Q: The target is an Hpt domain-containing protein from Sphingobacteriaceae.

Target sequence: MSDDNNAPKIDIDLSYLSDVANGSTEFIIDMIDIFIDQTPLYVKQLGLAIQEKNWKTVADISHKIKPTLAFMGVIKARDDMEEIESNARSLENLDEIQSKFNDLEIICNHLFVRLQQLKKELQTKL

Starting minibinder: MSVAEEIREQREERLREVEEEGESSKPEAVGAILQLAQENVDDEEALELVREFIFLVYEPEEARFLLQGLERIEERRRQ

Backbone model:
């Protein structure tokens, strides 16, 4: 009956968020919900902005998503988002942005699955 | 002393810790202040002091994310 662990494996470090939550499992669950609810839309909008070569919008969206990835402890995704933001604002290495976004999108999709699993586990402890 | 006065004193102490110890101390400092919000959810002055502290410690987009979480706490506790 324990087949939930077949989801893609991403190393998520919730220790930072846990410290902010200061023992509140409810707060951790709330933050996971907020992230899962809003991040897919931002990622979709980022992808569209890249296709349109709207580099200001690319930088602005990357700036918004970056701290939420940091709170979820996904350092690689946070770093990729920072590079996308920097490149878009400086208009440098623009040809690398699509590749970084493709990698980031894969990471985010796995992250959403893993966070849903963690949320369910945390909810059993409420 | 009132809850608001207690929170103001705690904010000063925690902000000093963040200034002295840097980025690594932010989660604990904010966590302590968020706990005060959870204990005083019916006190709007207390909640506003907590919101202000989060913006003092974190950059705006970081603070906004945390405030969404505080909003969820407020909604549950006010019912």
């Amino acid at each position: 009956m324990s087949d939930d662990n077949n989801a893609p494996k991403i190393d998520i470090d919730l220790s930072y968020l846990s410290d902010v939550a200061n023992g509140s499992t409810e707060f951790i669950i709330d933050m996971i919900d907020i992230f899962i609810d809003q991040t897919p839309l931002y990622v979709k909008q980022l992808g569209l902005a890249i296709q349109e070569k709207n580099w200001k919008t690319v930088a602005d969206i990357s700036h918004k998503i970056k701290p939420t990835l940091a709170f979820m402890g996904v350092i690689k995704a946070r770093d990729d988002m920072e590079e996308i933001e920097s490149n878009a604002r400086s208009l440098e290495n623009l040809d690398e942005i699509q590749s970084k976004f493709n990698d980031l999108e894969i990471i985010c999709n796995h992250l959403f699955v893993r966070l849903q699993q963690l949320k369910k586990e945390l909810q059993t402890k409420l | 002393m009132s809850v608001a006065e207690e929170i103001r004193e705690q904010r000063e102490e925690r902000l000093r810790e963040v200034e002295e110890e840097g980025e690594s101390s932010k989660p604990e400092a904010v966590g302590a202040i968020l706990q005060l919000a959870q204990e005083n959810v019916d006190d709007e002055e207390a909640l506003e002091l907590v919101r202000e502290f989060i913006f003092l410690v974190y950059e705006p987009e970081e603070a906004r994310f945390l405030l969404q979480g505080l909003e969820r706490i407020e909604e549950r506790r006010r019912q």

A: All structures and outcomes here come from computer prediction, not from laboratory measurement.

Q: The first mutant swaps Q to L at position 10, in the binder's first helix. What happens?

A: It is predicted to boost binding, and it becomes the current lead. Neither side chain has a steady contact with the target, and the binder's G31 loses a backbone hydrogen bond to target N22, so the contacts don't explain the gain.

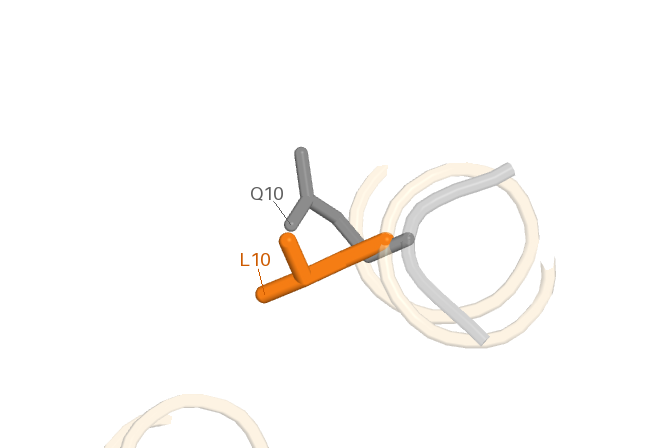
Q to L at position 10, with no target residue near enough to draw; close-ups show the old side chain in gray, the new in orange and target residues in blue. The close-ups each come from a single predicted structure, whose polar contacts are dashed; the text goes by what most predictions agree on, which may be fewer bonds.

Q: What about I to H at position 73, in helix 4?

A: This swap is predicted to diminish binding. Isoleucine packs against target E26 and F27, whereas histidine only grazes E26 and D30. The binder's R72 gains salt bridges and its Q38 loses a hydrogen bond, but the likely cost is the missing hydrophobic contact with F27.

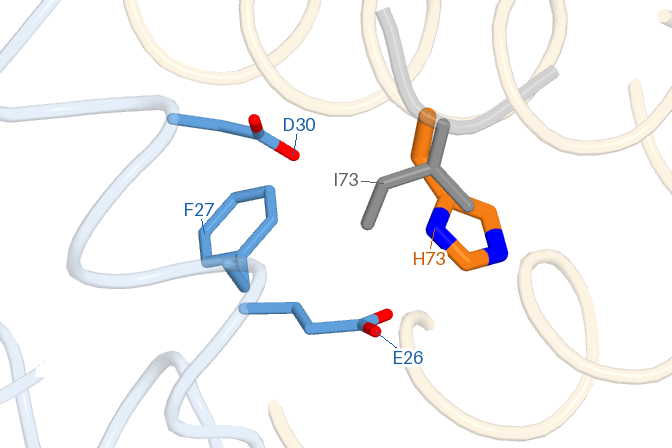
I to H at position 73, with target E26, F27 and D30.

Q: And Q to S at position 35, in helix 2?

A: Predicted binding holds steady, so the lead keeps glutamine. Both side chains hydrogen-bond to target N22, which suggests that a short polar group serves as well as a long one.

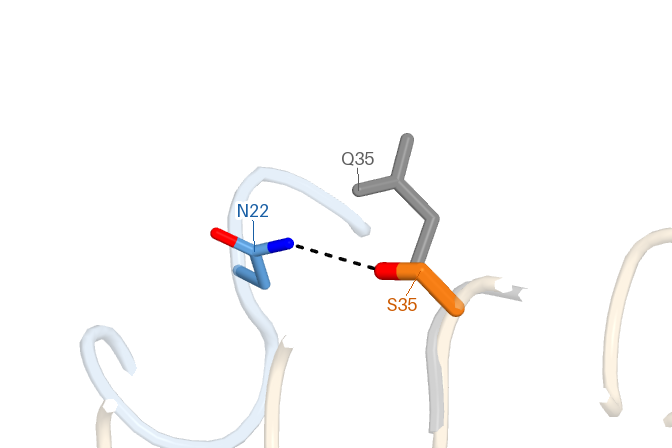
Q to S at position 35, with target N22.

Q: How does E to V at position 74, in helix 4, fare?

A: No real change in binding is predicted. Neither residue engages the target steadily, and the binder's L34 slips off target F27 without evident cost. Glutamate stays.

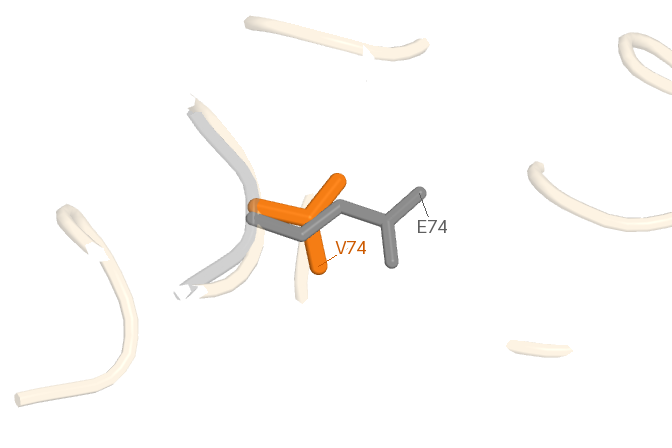
E to V at position 74, with no target residue near enough to draw.

Q: What does Q to N at position 38, in helix 2, do?

A: It is predicted to diminish binding sharply. The binder's glutamine hydrogen-bonds to target S24, while asparagine, one carbon shorter, apparently cannot reach and makes no steady contact. The binder's G31 regains its bond to target N22, but L66 loses its packing on target F27 and R77 its salt bridge to target E26, so the damage may extend beyond the swapped site.

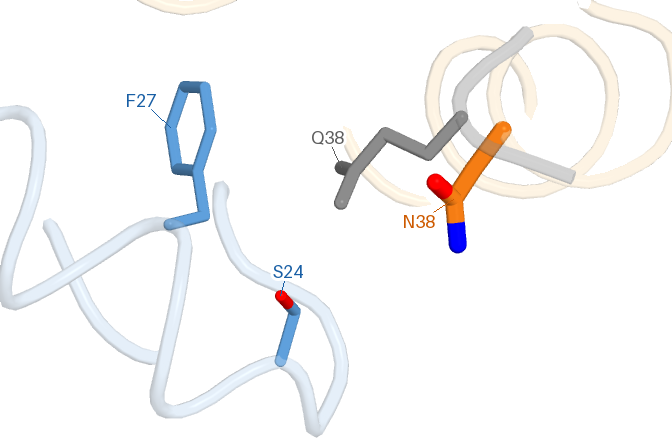
Q to N at position 38, with target S24 and F27.

Q: Next is L to G at position 66, in helix 4.

A: The prediction is greatly diminished binding. Leucine rests against target V20, F27 and F71, and with glycine the binder cannot be placed reliably. Removing the side chain probably leaves that hydrophobic patch unfilled, and glycine may also loosen the helix.

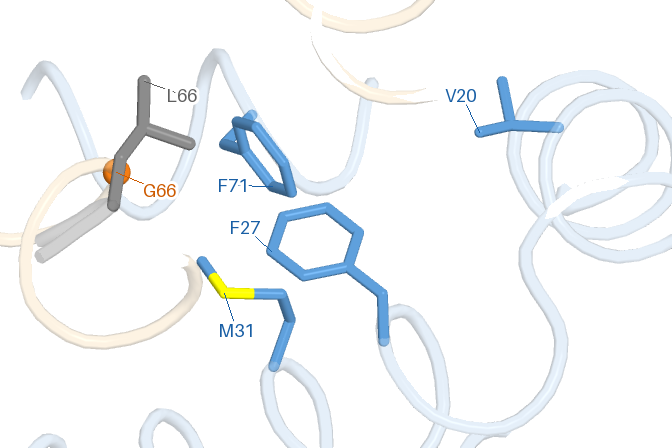
L to G at position 66, with target V20, F27, M31 and F71.

Q: What comes of A to M at position 32, in helix 2?

A: Binding is expected to stay about the same, and the swap is not kept. Methionine, like alanine, only brushes target N22, so its extra length seems to find nothing useful.

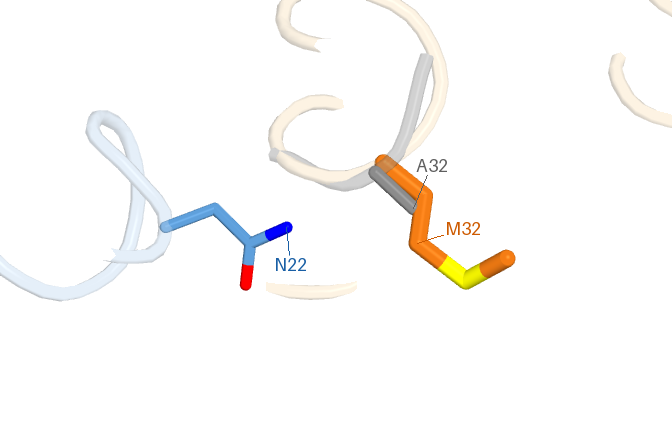
A to M at position 32, with target N22.

Q: And L to M at position 66?

A: This mutant is predicted to diminish binding, though less than glycine does. Methionine keeps leucine's contact with target F71 but loses V20 and F27. Elsewhere, the binder's F65 picks up target F35, its Y58 leaves target F71, and its E28 sits near the like charge of target D19. Being hydrophobic seems insufficient here: leucine's branched shape probably fits better.

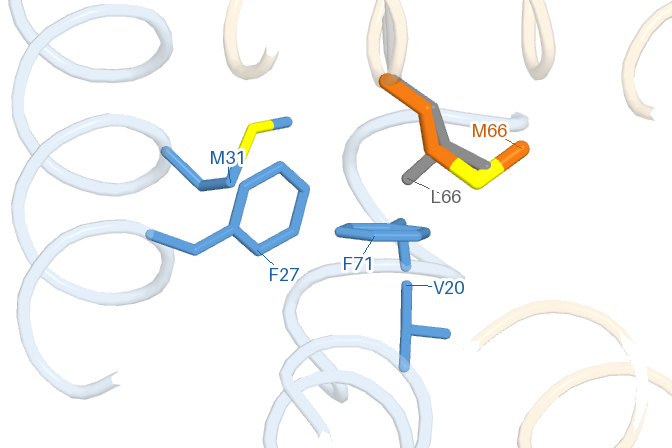
L to M at position 66, with target V20, F27, M31 and F71.

Q: Next door, what about F to Y at position 65?

A: Predicted binding is essentially unchanged. Phenylalanine nestles among target M31, I34, T68, F71 and M72. Tyrosine gives up M72, keeps the rest and hydrogen-bonds to the backbone of M31, apparently an even trade. The lead retains phenylalanine.

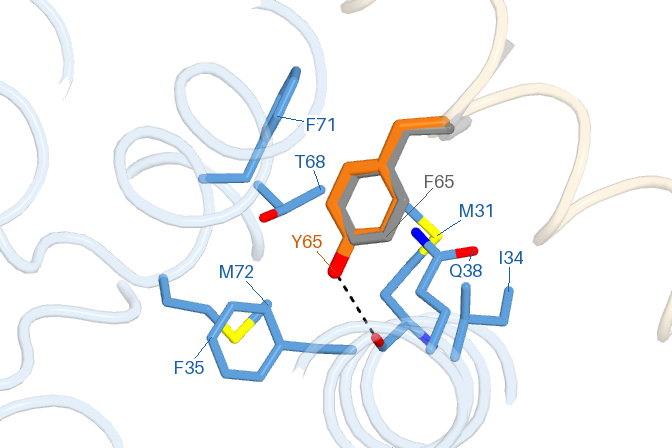
F to Y at position 65, with target residues including M31, I34, T68, F71 and M72.

Q: How does R to K at position 76, in helix 4, compare?

A: The two are level in predicted binding, so arginine remains. Lysine loses some packing against target E26 but preserves the salt bridges to E26 and D30, suggesting that the positive charge is what counts.

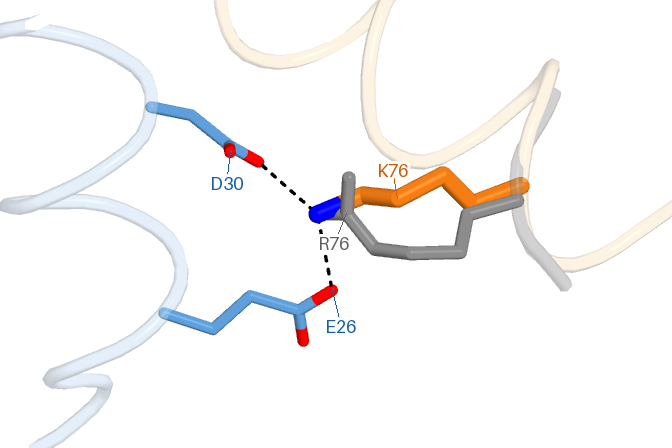
R to K at position 76, with target E26 and D30.

Q: What happens with L to K at position 66?

A: That is predicted to diminish binding severely, and no dependable binding position emerges. Lysine would bring a charge into leucine's place against target V20, F27 and F71, which is probably costly on such a nonpolar surface.

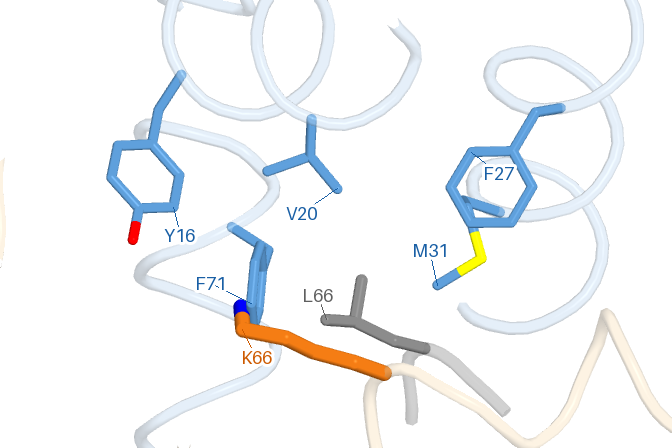
L to K at position 66, laid onto the earlier design's pose, with target Y16, V20, F27, M31 and F71.

Q: And F to Q at position 65?

A: Predicted binding is heavily diminished, and the binder's placement becomes uncertain. Glutamine is smaller and polar, and probably cannot replace the ring's packing among target M31, I34, T68, F71 and M72. Since tyrosine is tolerated, a large ring seems to matter more than the absence of polar atoms.

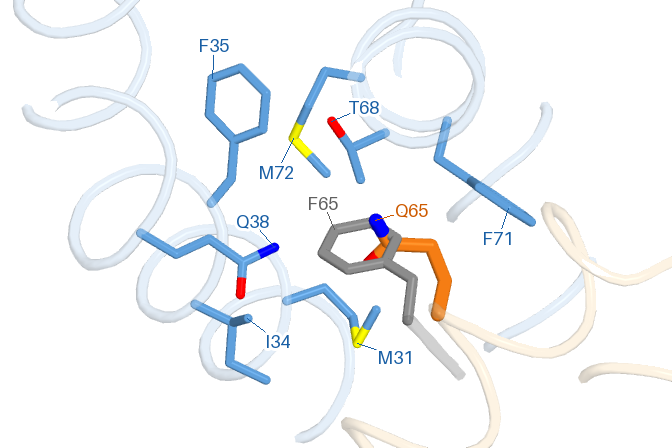
F to Q at position 65, laid onto the earlier design's pose, with target residues including M31, I34, T68, F71 and M72.

Q: What about Q to I at position 38?

A: The swap is predicted to leave binding much as it is, and the lead is unchanged. Isoleucine loses the hydrogen bond to target S24 but packs on target F27. That bond therefore looks replaceable, provided another contact takes over.

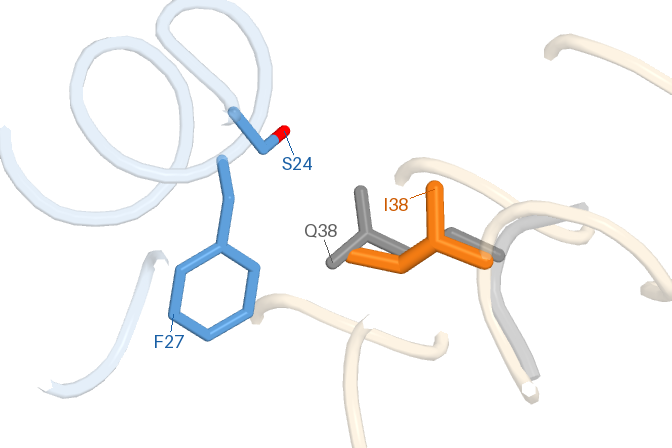
Q to I at position 38, with target S24 and F27.

Q: What does R to Q at position 77, in helix 4, do?

A: Diminished binding is predicted. Arginine forms a salt bridge with target E26, while neutral glutamine makes no steady contact. The binder's G31 recovers its backbone bond to target N22, which apparently does not make up for the lost charge pair.

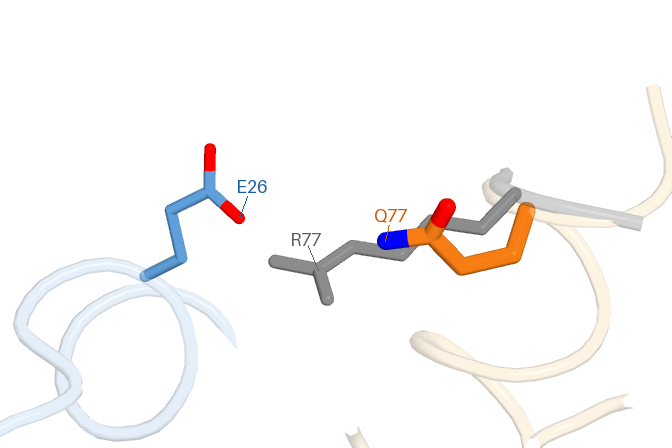
R to Q at position 77, with target E26.

Q: How does Q to F at position 38 fare?

A: It is predicted to boost binding, and this mutant takes over as the current lead. In place of glutamine's hydrogen bond to target S24, the ring packs against both S24 and F27. The gain comes even though the binder's Q35 loses its hydrogen bond to target N22. Phenylalanine probably covers this surface more fully than isoleucine does.

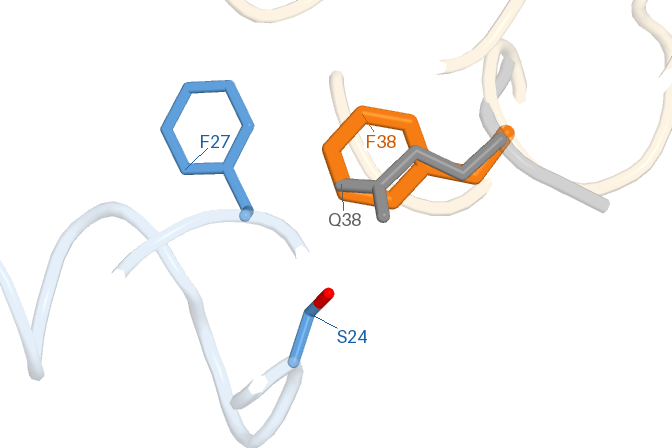
Q to F at position 38, with target S24 and F27.

Q: And P to A at position 60, in helix 4?

A: Predicted binding hardly moves. Neither residue has a steady contact with the target, and proline stays.

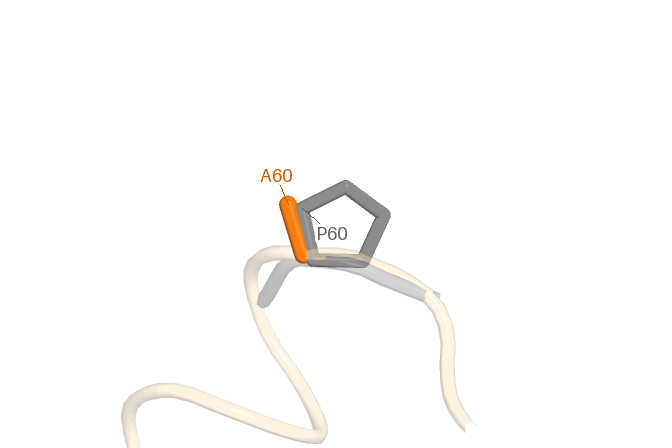
P to A at position 60, with no target residue near enough to draw.

Q: Which design is best overall?

A: The one combining Q to L at position 10 with Q to F at position 38. It is predicted to bind better than the starting design, and its interface is modelled with confidence.

Final sequence: MSVAEEIRELREERLREVEEEGESSKPEAVGAILQLAFENVDDEEALELVREFIFLVYEPEEARFLLQGLERIEERRRQ

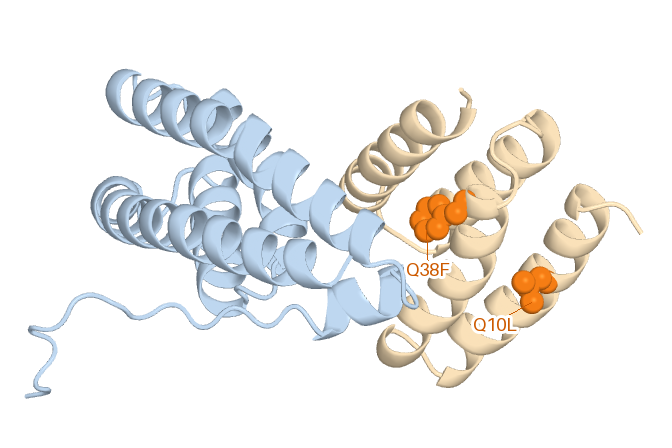
The final complex, with the target in pale blue, the binder in pale orange and the side chains that differ from the start as orange spheres.

Q: So what does this target want from a binder?

A: The predictions favor a well-fitted hydrophobic centre: an aromatic ring, F or Y, at binder position 65 against target M31, I34 and F71, and leucine at 66 against target V20, F27 and F71. Target F27 also takes packing from the binder's I73 and from position 38, where phenylalanine does best of those tried.

Beside that centre, they favor positive charge facing target E26 and D30, with R or K at binder position 76 and R at 77. The binder's P27, L34, Y58, E61, E62, Q68 and R72 also make contacts, but their preferences are untested. Positions 32, 35, 60 and 74 tolerate the swaps tried, and leucine is favored at 10 for no clear reason.

The changes to avoid, as modelled, are glutamine at binder position 65, glycine, lysine or even methionine at 66, histidine at 73, asparagine at 38 and loss of the charge at 77.